# Designing a minibinder for a Flavobacteriaceae YceI family protein

Target sequence: MICRQGNVTFFSYTAVENIEAVNNQVVSVADLGSGEIAVQMLMRAFVFKKALMEEHFNESYVESDIFPKLTFTGNIEDFINNRPSSGESRMIRGLMDFHGVQKQVLVKTKIEMQDAKLVLSGNFNVLIDDFDIKVPALLVPNISKEIQITYRFEYEVYED

Starting binder: MSSLDYSDPSAFREALLSLLRDVQARRDELDDDDDESRELRRSLSSLIRILQRIIERDERRRRQ

In silico complex, binder last:
Amino acid sequence: MICRQGNVTFFSYTAVENIEAVNNQVVSVADLGSGEIAVQMLMRAFVFKKALMEEHFNESYVESDIFPKLTFTGNIEDFINNRPSSGESRMIRGLMDFHGVQKQVLVKTKIEMQDAKLVLSGNFNVLIDDFDIKVPALLVPNISKEIQITYRFEYEVYED
Amino acid sequence: MSSLDYSDPSAFREALLSLLRDVQARRDELDDDDDESRELRRSLSSLIRILQRIIERDERRRRQ
Repeated sequence: MICRQGNVTFFSYTAVENIEAVNNQVVSVADLGSGEIAVQMLMRAFVFKKALMEEHFNESYVESDIFPKLTFTGNIEDFINNRPSSGESRMIRGLMDFHGVQKQVLVKTKIEMQDAKLVLSGNFNVLIDDFDIKVPALLVPNISKEIQITYRFEYEVYED
Repeated sequence: MSSLDYSDPSAFREALLSLLRDVQARRDELDDDDDESRELRRSLSSLIRILQRIIERDERRRRQ
């Protein structure tokens, strides 16, 4: 099954204001036989309310020209032996490559079936320090070290 | 020019090819030294086959 345009939101709050960025340039494939999942997100496709914040994100924080993509490969736990019901949550274990750093993540994902489509959604938190993301000293008070990642992927069958 | 719209068929195809290369590279980095690595290699190989089939079907559609 394939997701052509997934949705990912990065959320971080500071002492002054909350920072939210939305990305709709996410591709994913899912194997319903094994529960395997692959995801690719274009880092430069994040949209911020403020152009200066978007510039800092791409140039200083995640360095989108050097690391243009976030990738994830993982598996839905117990998928083969215990097929999920619609609305059930499952753990997905996988390897996330973000800012050139590979980290294993374990995320709780809601699985929904609507009109013969699969929808995977959830959220989890990462620490910027775990991905070697450095925030210049002038910007430290304005950014949280923790980012909440919210995602929603809608899949369809890719047929001839 | 960098395409940021995967609804465009050309940009979508490039994303699939890039994802295939990334999954292949990750599989090729794994050793066969333990059961966890062998299982992960099998899982990545399954994803590679799916990606190759999707890319192949996309190529046939574009030729018609």

All structures and binding effects here are computed, and only experiments could confirm them.

## L4E

How is binding affected by L4E?

It isn't, really, according to the prediction. In the binder's N-terminal loop, L4 rests against target L42 and makes a backbone hydrogen bond to target Q25, whereas glutamate only grazes Q25. The leucine's contacts seem dispensable here. The starting binder remains the template, the best design so far, on which each variant is built.

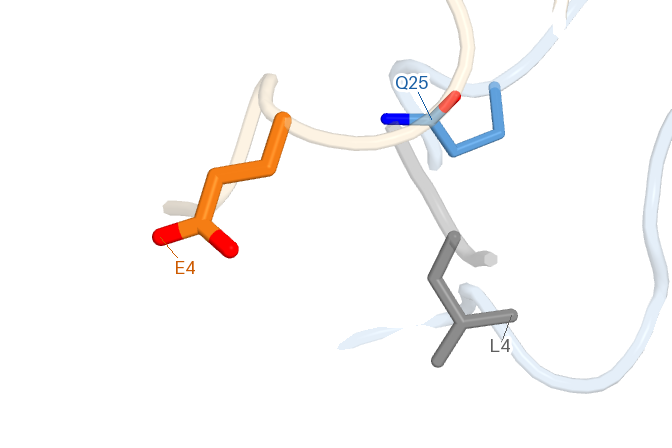
L4E near target Q25, with the old binder overlaid on the new pose, the old side chain gray, the new one orange and target residues blue. Only one of the repeated predictions is pictured each time, with dashes for its possible hydrogen bonds; the text counts only contacts that most of the models share.

## R57I

True or false: relative to the template, R57I would favor binding.

True, as modelled. In helix 2, R57 lies against target Y158 and D160 and hydrogen-bonds to the Y158 backbone. Isoleucine packs against target Y158 and E159, and binder D58 also gains contact with Y158. A compact nonpolar side chain may suit that aromatic ring better. R57I joins the template.

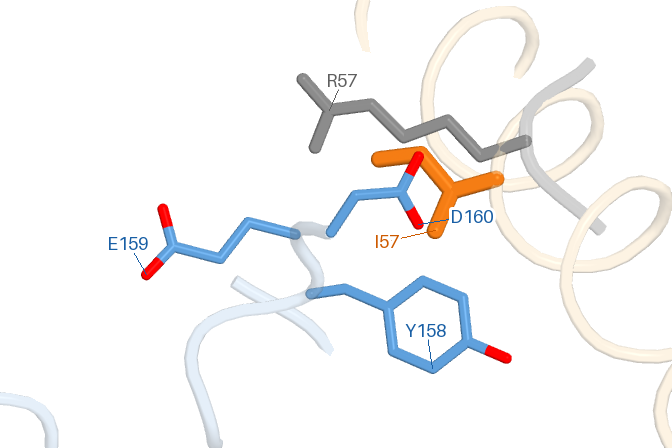
R57I with target Y158, E159 and D160.

## S46D

Is the S46D variant worth synthesizing for tighter binding?

No, it is predicted to bind worse. S46 in helix 2 lightly touches target D31 and S34. The variant has no reliable pose, but repulsion between the new aspartate and target D31 is a plausible cause. Serine stays.

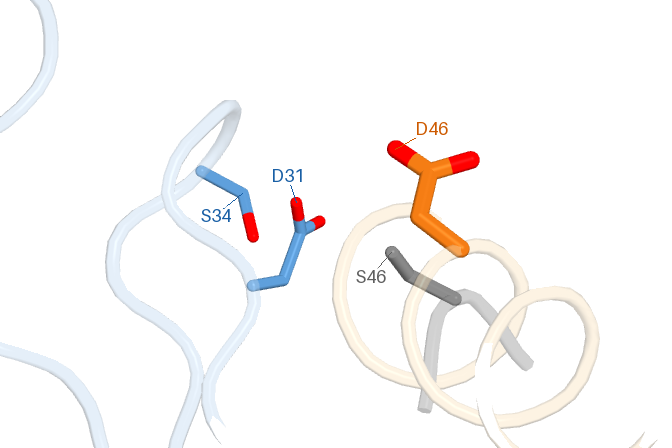
S46D with target D31 and S34.

## L51S

What about L51S? Is it worth it?

Not for binding, where no change is expected. L51 in helix 2 packs against target V29, which serine scarcely reaches. Small gains elsewhere, such as binder L19 meeting target V27, may offset the loss. The template keeps its leucine.

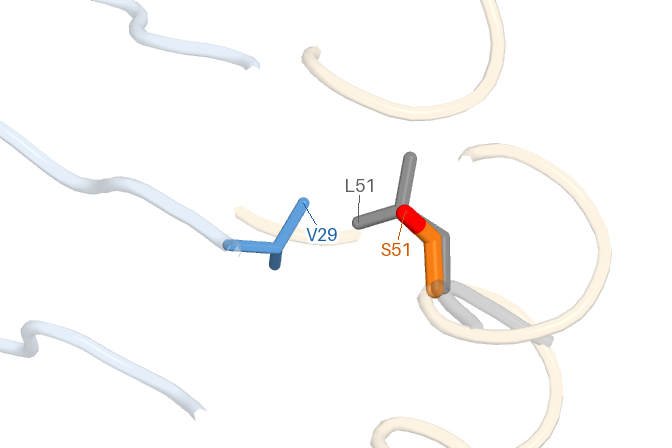
L51S with target V29.

## L44Y

What does L44Y do to binding?

It improves it, in the prediction. Both leucine and tyrosine at this helix 2 position lie against target T73. The difference appears at binder R26, which now packs against T73 too and hydrogen-bonds to the backbone of target T71. The larger ring may help settle its neighbor. L44Y is carried forward.

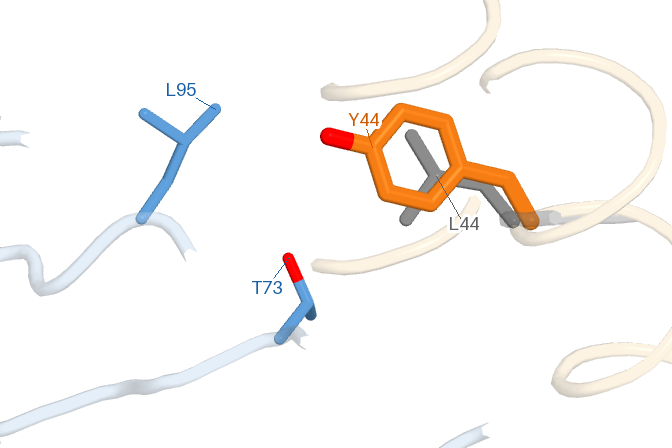
L44Y with target T73 and L95.

## S3V, D5V and I54D

True or false: S3V, D5V and I54D together would favor binding.

False; they are predicted to weaken it. Binder loop positions 3 and 5 make little or no target contact before or after. In helix 2, I54 packs against target I2, V29 and Y158, while aspartate keeps only Y158. Putting a charge on this nonpolar patch is the likeliest problem, though it is not tested alone. None of the edits is kept.

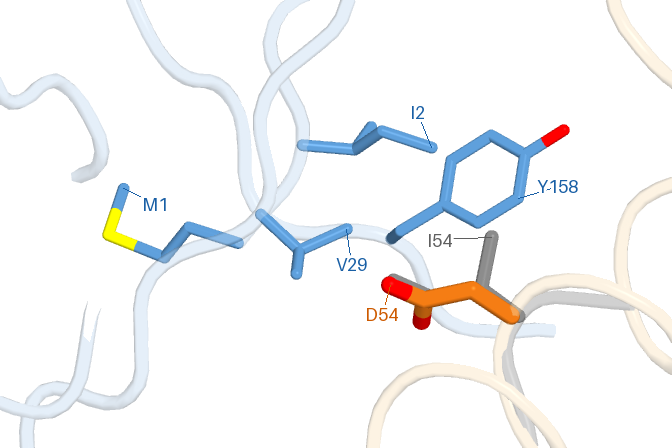
I54D with target M1, I2, V29 and Y158.

## M1G

Would the M1G variant be worth making for tighter binding?

Yes, it is predicted to bind better. Neither methionine nor glycine at the tip of the binder's loop holds a steady contact with the target, so the contacts do not explain the gain. M1G enters the template.

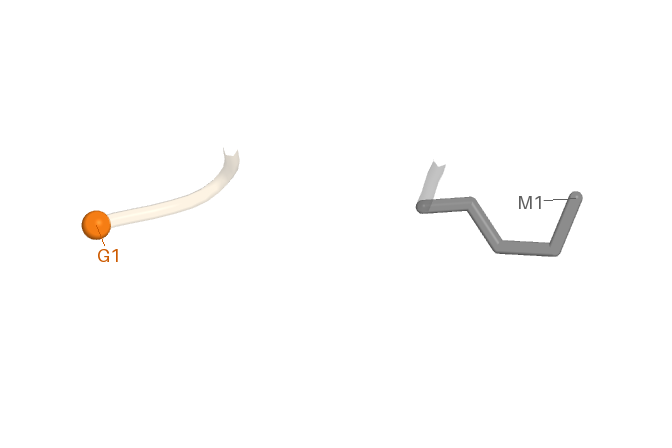
M1G with the old binder overlaid on the new pose and no target residue close enough to draw.

## I50L

Is I50L worth a try?

Not for affinity, which is expected to stay about the same. I50 in helix 2 rests on target D31, and leucine reaches target V29 and A30 as well. The site appears to accept either nonpolar shape. Isoleucine remains.

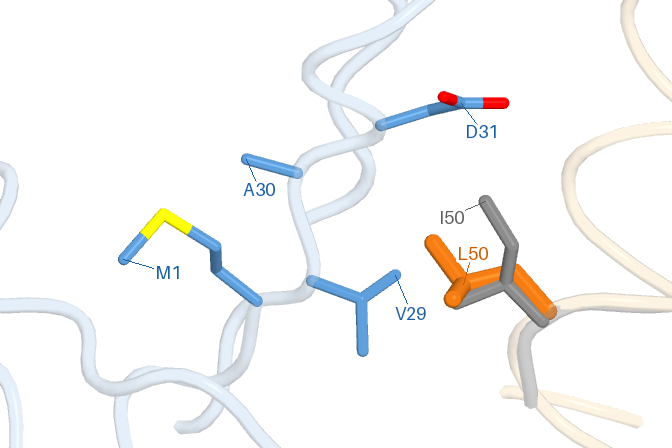
I50L with target M1, V29, A30 and D31.

## F12Y

How does binding respond to F12Y?

Very negatively, in the model. Both rings at this helix 1 position pack against target I2 and R4. With tyrosine, however, binder D5 loses its hydrogen bond to target Q5, and binder Y6 loses its contacts with target R4 and V26. Binder R61 also comes near the like-charged R4. The added hydroxyl may unsettle the binder's loop, and phenylalanine stays.

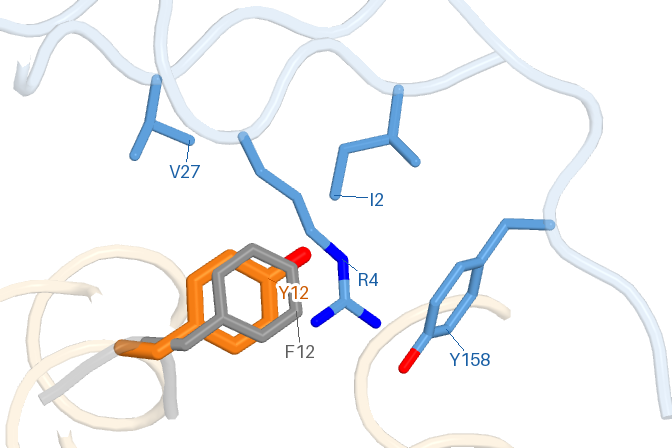
F12Y with target I2, R4, V27 and Y158.

## D5A and A15P

True or false: combining D5A with A15P would favor binding.

False; binding is predicted to fall. D5A removes the loop's hydrogen bond to target Q5, and binder L4 and Y6 lose contacts too. Proline keeps A15's contact with target V27, but it lacks a backbone NH and could distort helix 1. Either edit could be responsible, and both are dropped.

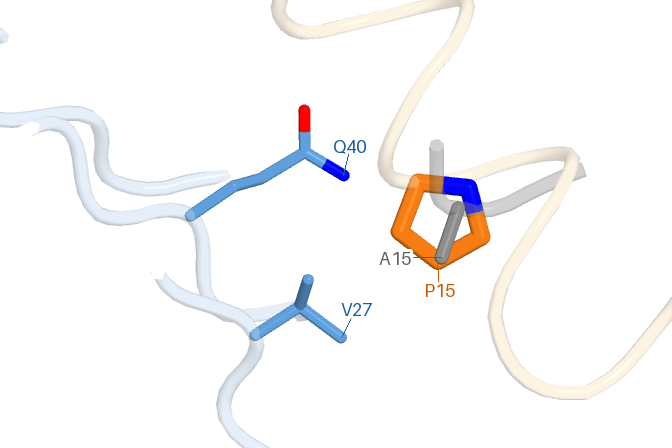
A15P with target V27 and Q40.

## S18T, L19N and S46N

Is a variant with S18T, L19N and S46N worth synthesizing?

No, it is predicted to bind far worse. In the template's helix 1, S18 hydrogen-bonds to target Q40 and K69, and L19 packs against target A38 and Q40. In helix 2, S46 hydrogen-bonds to target D31. The variant yields no dependable pose, and this comparison cannot separate the edits. The template stands.

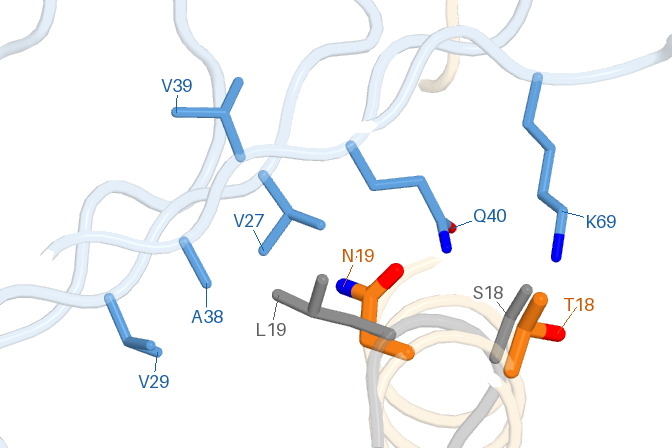
L19N and S18T overlaid on the earlier pose, with target V27, V29, A38, V39, Q40 and K69.

## A15E

How about A15E? Would it pay off?

Probably not; a large drop in binding is predicted. Glutamate keeps this helix 1 position's contact with target V27, reaches target L42 and hydrogen-bonds to target Q40. Yet binder D5 loses target Q5, and binder Y6 loses target V26. Placing a charge among nonpolar side chains may cost more than the new bonds return. Alanine is retained.

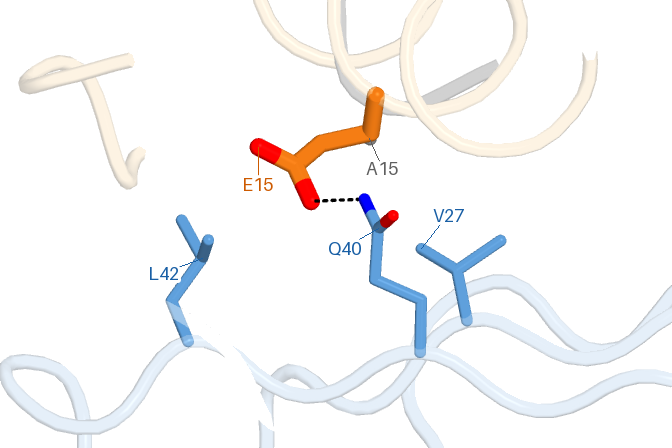
A15E with target V27, Q40 and L42.

## R26Q

How is binding affected by R26Q?

Negatively, by prediction. From helix 1, R26 packs against target T73 and L95 and hydrogen-bonds to T73 and the backbones of target T71 and L95. Glutamine keeps only the T73 hydrogen bond, probably because it is shorter and has fewer donors. Arginine stays.

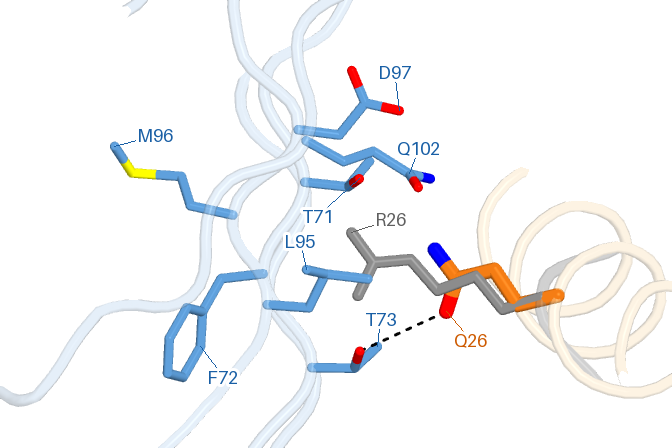
R26Q with target T71, T73, L95, D97 and nearby residues.

## L16F

True or false: L16F would strengthen binding relative to the template.

False; the prediction is weaker binding. L16 in helix 1 only brushes target I2 and V27, while phenylalanine packs against both and against target V29. However, binder L4, D5 and Y6 lose hydrogen bonds to target Q25, Q5 and R4, respectively. The extra bulk may displace the loop, and the edit is set aside.

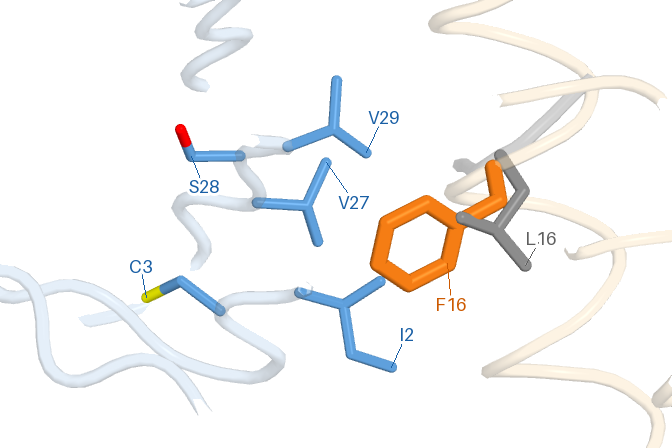
L16F with target I2, C3, V27, S28 and V29.

## L19N

Is L19N alone worth making for tighter binding?

No, its predicted binding is far worse. The helix 1 leucine packs against target A38 and Q40, and with asparagine no reliable pose emerges. This strand surface seems to need a nonpolar partner, and L19N alone could account for the earlier result with S18T and S46N. The template is unchanged.

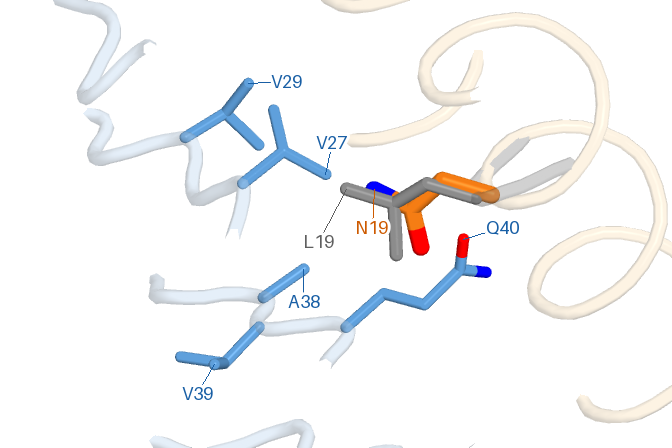
L19N overlaid on the earlier pose, with target V27, V29, A38, V39 and Q40.

## L19M and S46A

What about L19M with S46A? Are they worth it?

Probably, yes, since a gain in binding is predicted. Methionine keeps the leucine's contacts and extends to target V27, V29 and V39, as a flexible nonpolar chain can. Alanine gives up the serine's hydrogen bond to target D31. Binder R26 trades several contacts for a salt bridge with target D97. The wider packing may explain the gain, but neither edit is isolated. Both join the template.

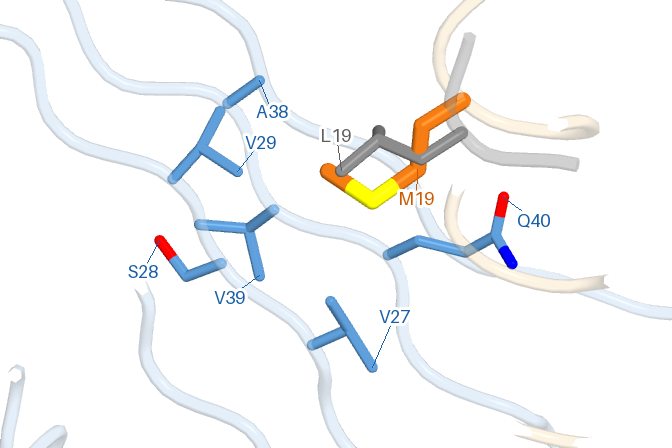
L19M with target V27, S28, V29, A38, V39 and Q40.

## S2Y, D22S and L47G

How do S2Y, D22S and L47G together affect binding?

Positively, as computed. S2 in the loop has no steady contact, whereas tyrosine packs against target L42 and R44 and forms backbone hydrogen bonds with target Q25 and R44. In helix 1, D22S turns a salt bridge with target K69 into a hydrogen bond. In helix 2, L47G gives up most packing against target E36, I37, A38 and T73.

The pose shifts, perhaps because glycine makes room, and binder G1 gains a backbone hydrogen bond to target E54. The credit cannot be divided among the edits, and all are carried forward.

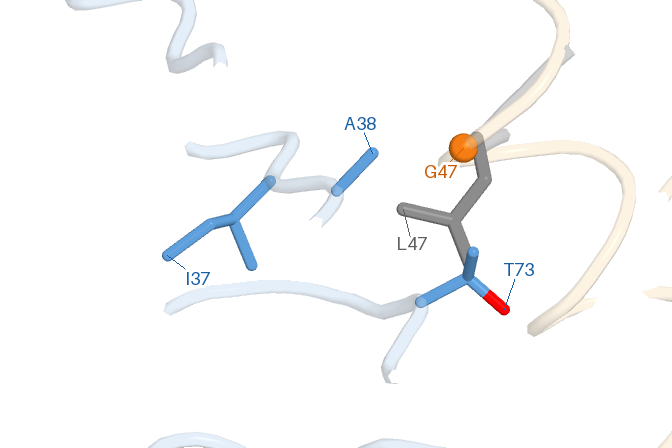
L47G with target I37, A38 and T73, the old binder overlaid on the new pose.

## Y44Q, I50L and R61K

True or false: Y44Q, I50L and R61K, all in helix 2, would favor binding.

False; they are expected to weaken it. Glutamine keeps Y44's contacts with target L95 and Q102 but loses the hydrogen bond to target D97, and neighboring S43 loses target L95 and Q104. L50 touches the same residues as I50, and K61 stays on target Y158 while adding a hydrogen bond to the target E159 backbone. With I50L neutral earlier, Y44Q is the main suspect, though unproven. None is kept.

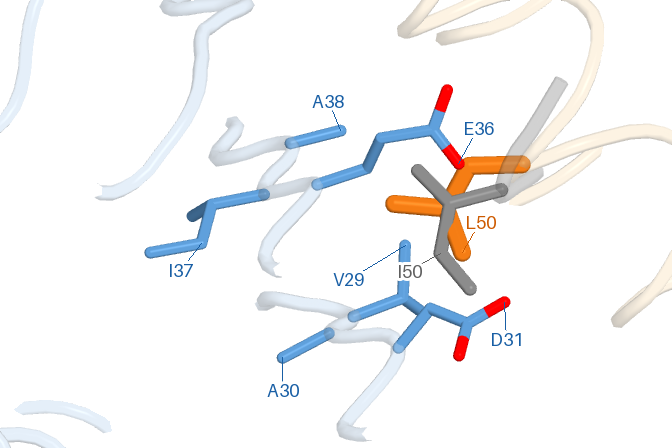
I50L with target V29, A30, D31, E36, I37 and A38.

## S18D and R26Q

Would a variant with S18D and R26Q be worth synthesizing?

No, weaker binding is predicted. Aspartate replaces S18's hydrogen bonds to target K69 with a salt bridge. Glutamine gains a hydrogen bond to target T71 but loses R26's salt bridge with target D97 and contacts with target G100 and Q102. R26Q also fares worse alone, so it probably contributes here. Both edits are left out.

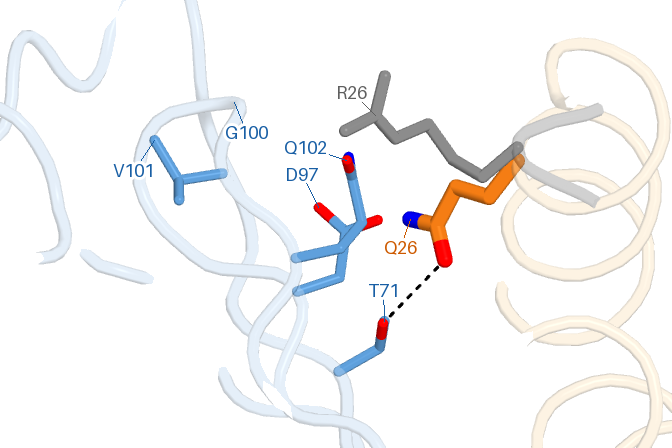
R26Q with target T71, D97, G100, V101 and Q102.

## What does this target want from a binder?

The best design carries M1G, S2Y, L19M, D22S, L44Y, S46A, L47G and R57I. It is predicted to bind far better than the starting binder, with a confidently modelled interface.

Final binder: GYSLDYSDPSAFREALLSMLRSVQARRDELDDDDDESRELRRSYSAGIRILQRIIEIDERRRRQ

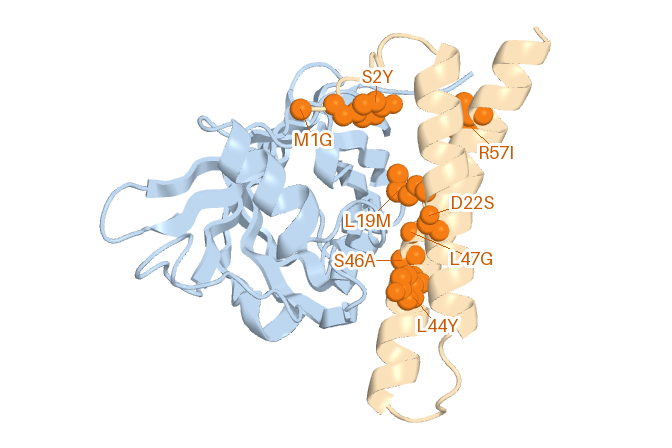
The final complex, with the target pale blue, the binder pale orange and side chains that differ from the start as orange spheres.

The predictions favor nonpolar side chains along the target's strands: phenylalanine at binder position 12 against target I2, R4 and V27, and methionine or leucine at 19 against target A38 and Q40. They also favor isoleucines at binder 54 and 57 beside target Y158. Binder 50 accepts leucine and 51 tolerated serine before the pose shifted.

Around target L95, D97 and Q102, they favor long hydrogen-bonding side chains, namely binder R26 and Y44. Binder Y2 and Y6 hold the loop near target Q25. Small residues fit at binder 22, 46 and 47, though Y2, S22, A46 and G47 are supported only in combinations.

The predictions argue against a hydroxyl on binder F12, glutamate at 15, phenylalanine at 16, asparagine at 19, glutamine at 26 and aspartate at 46. Extra contacts alone do not assure a predicted gain, especially when the binder's N-terminal loop loses its hydrogen bonds in exchange.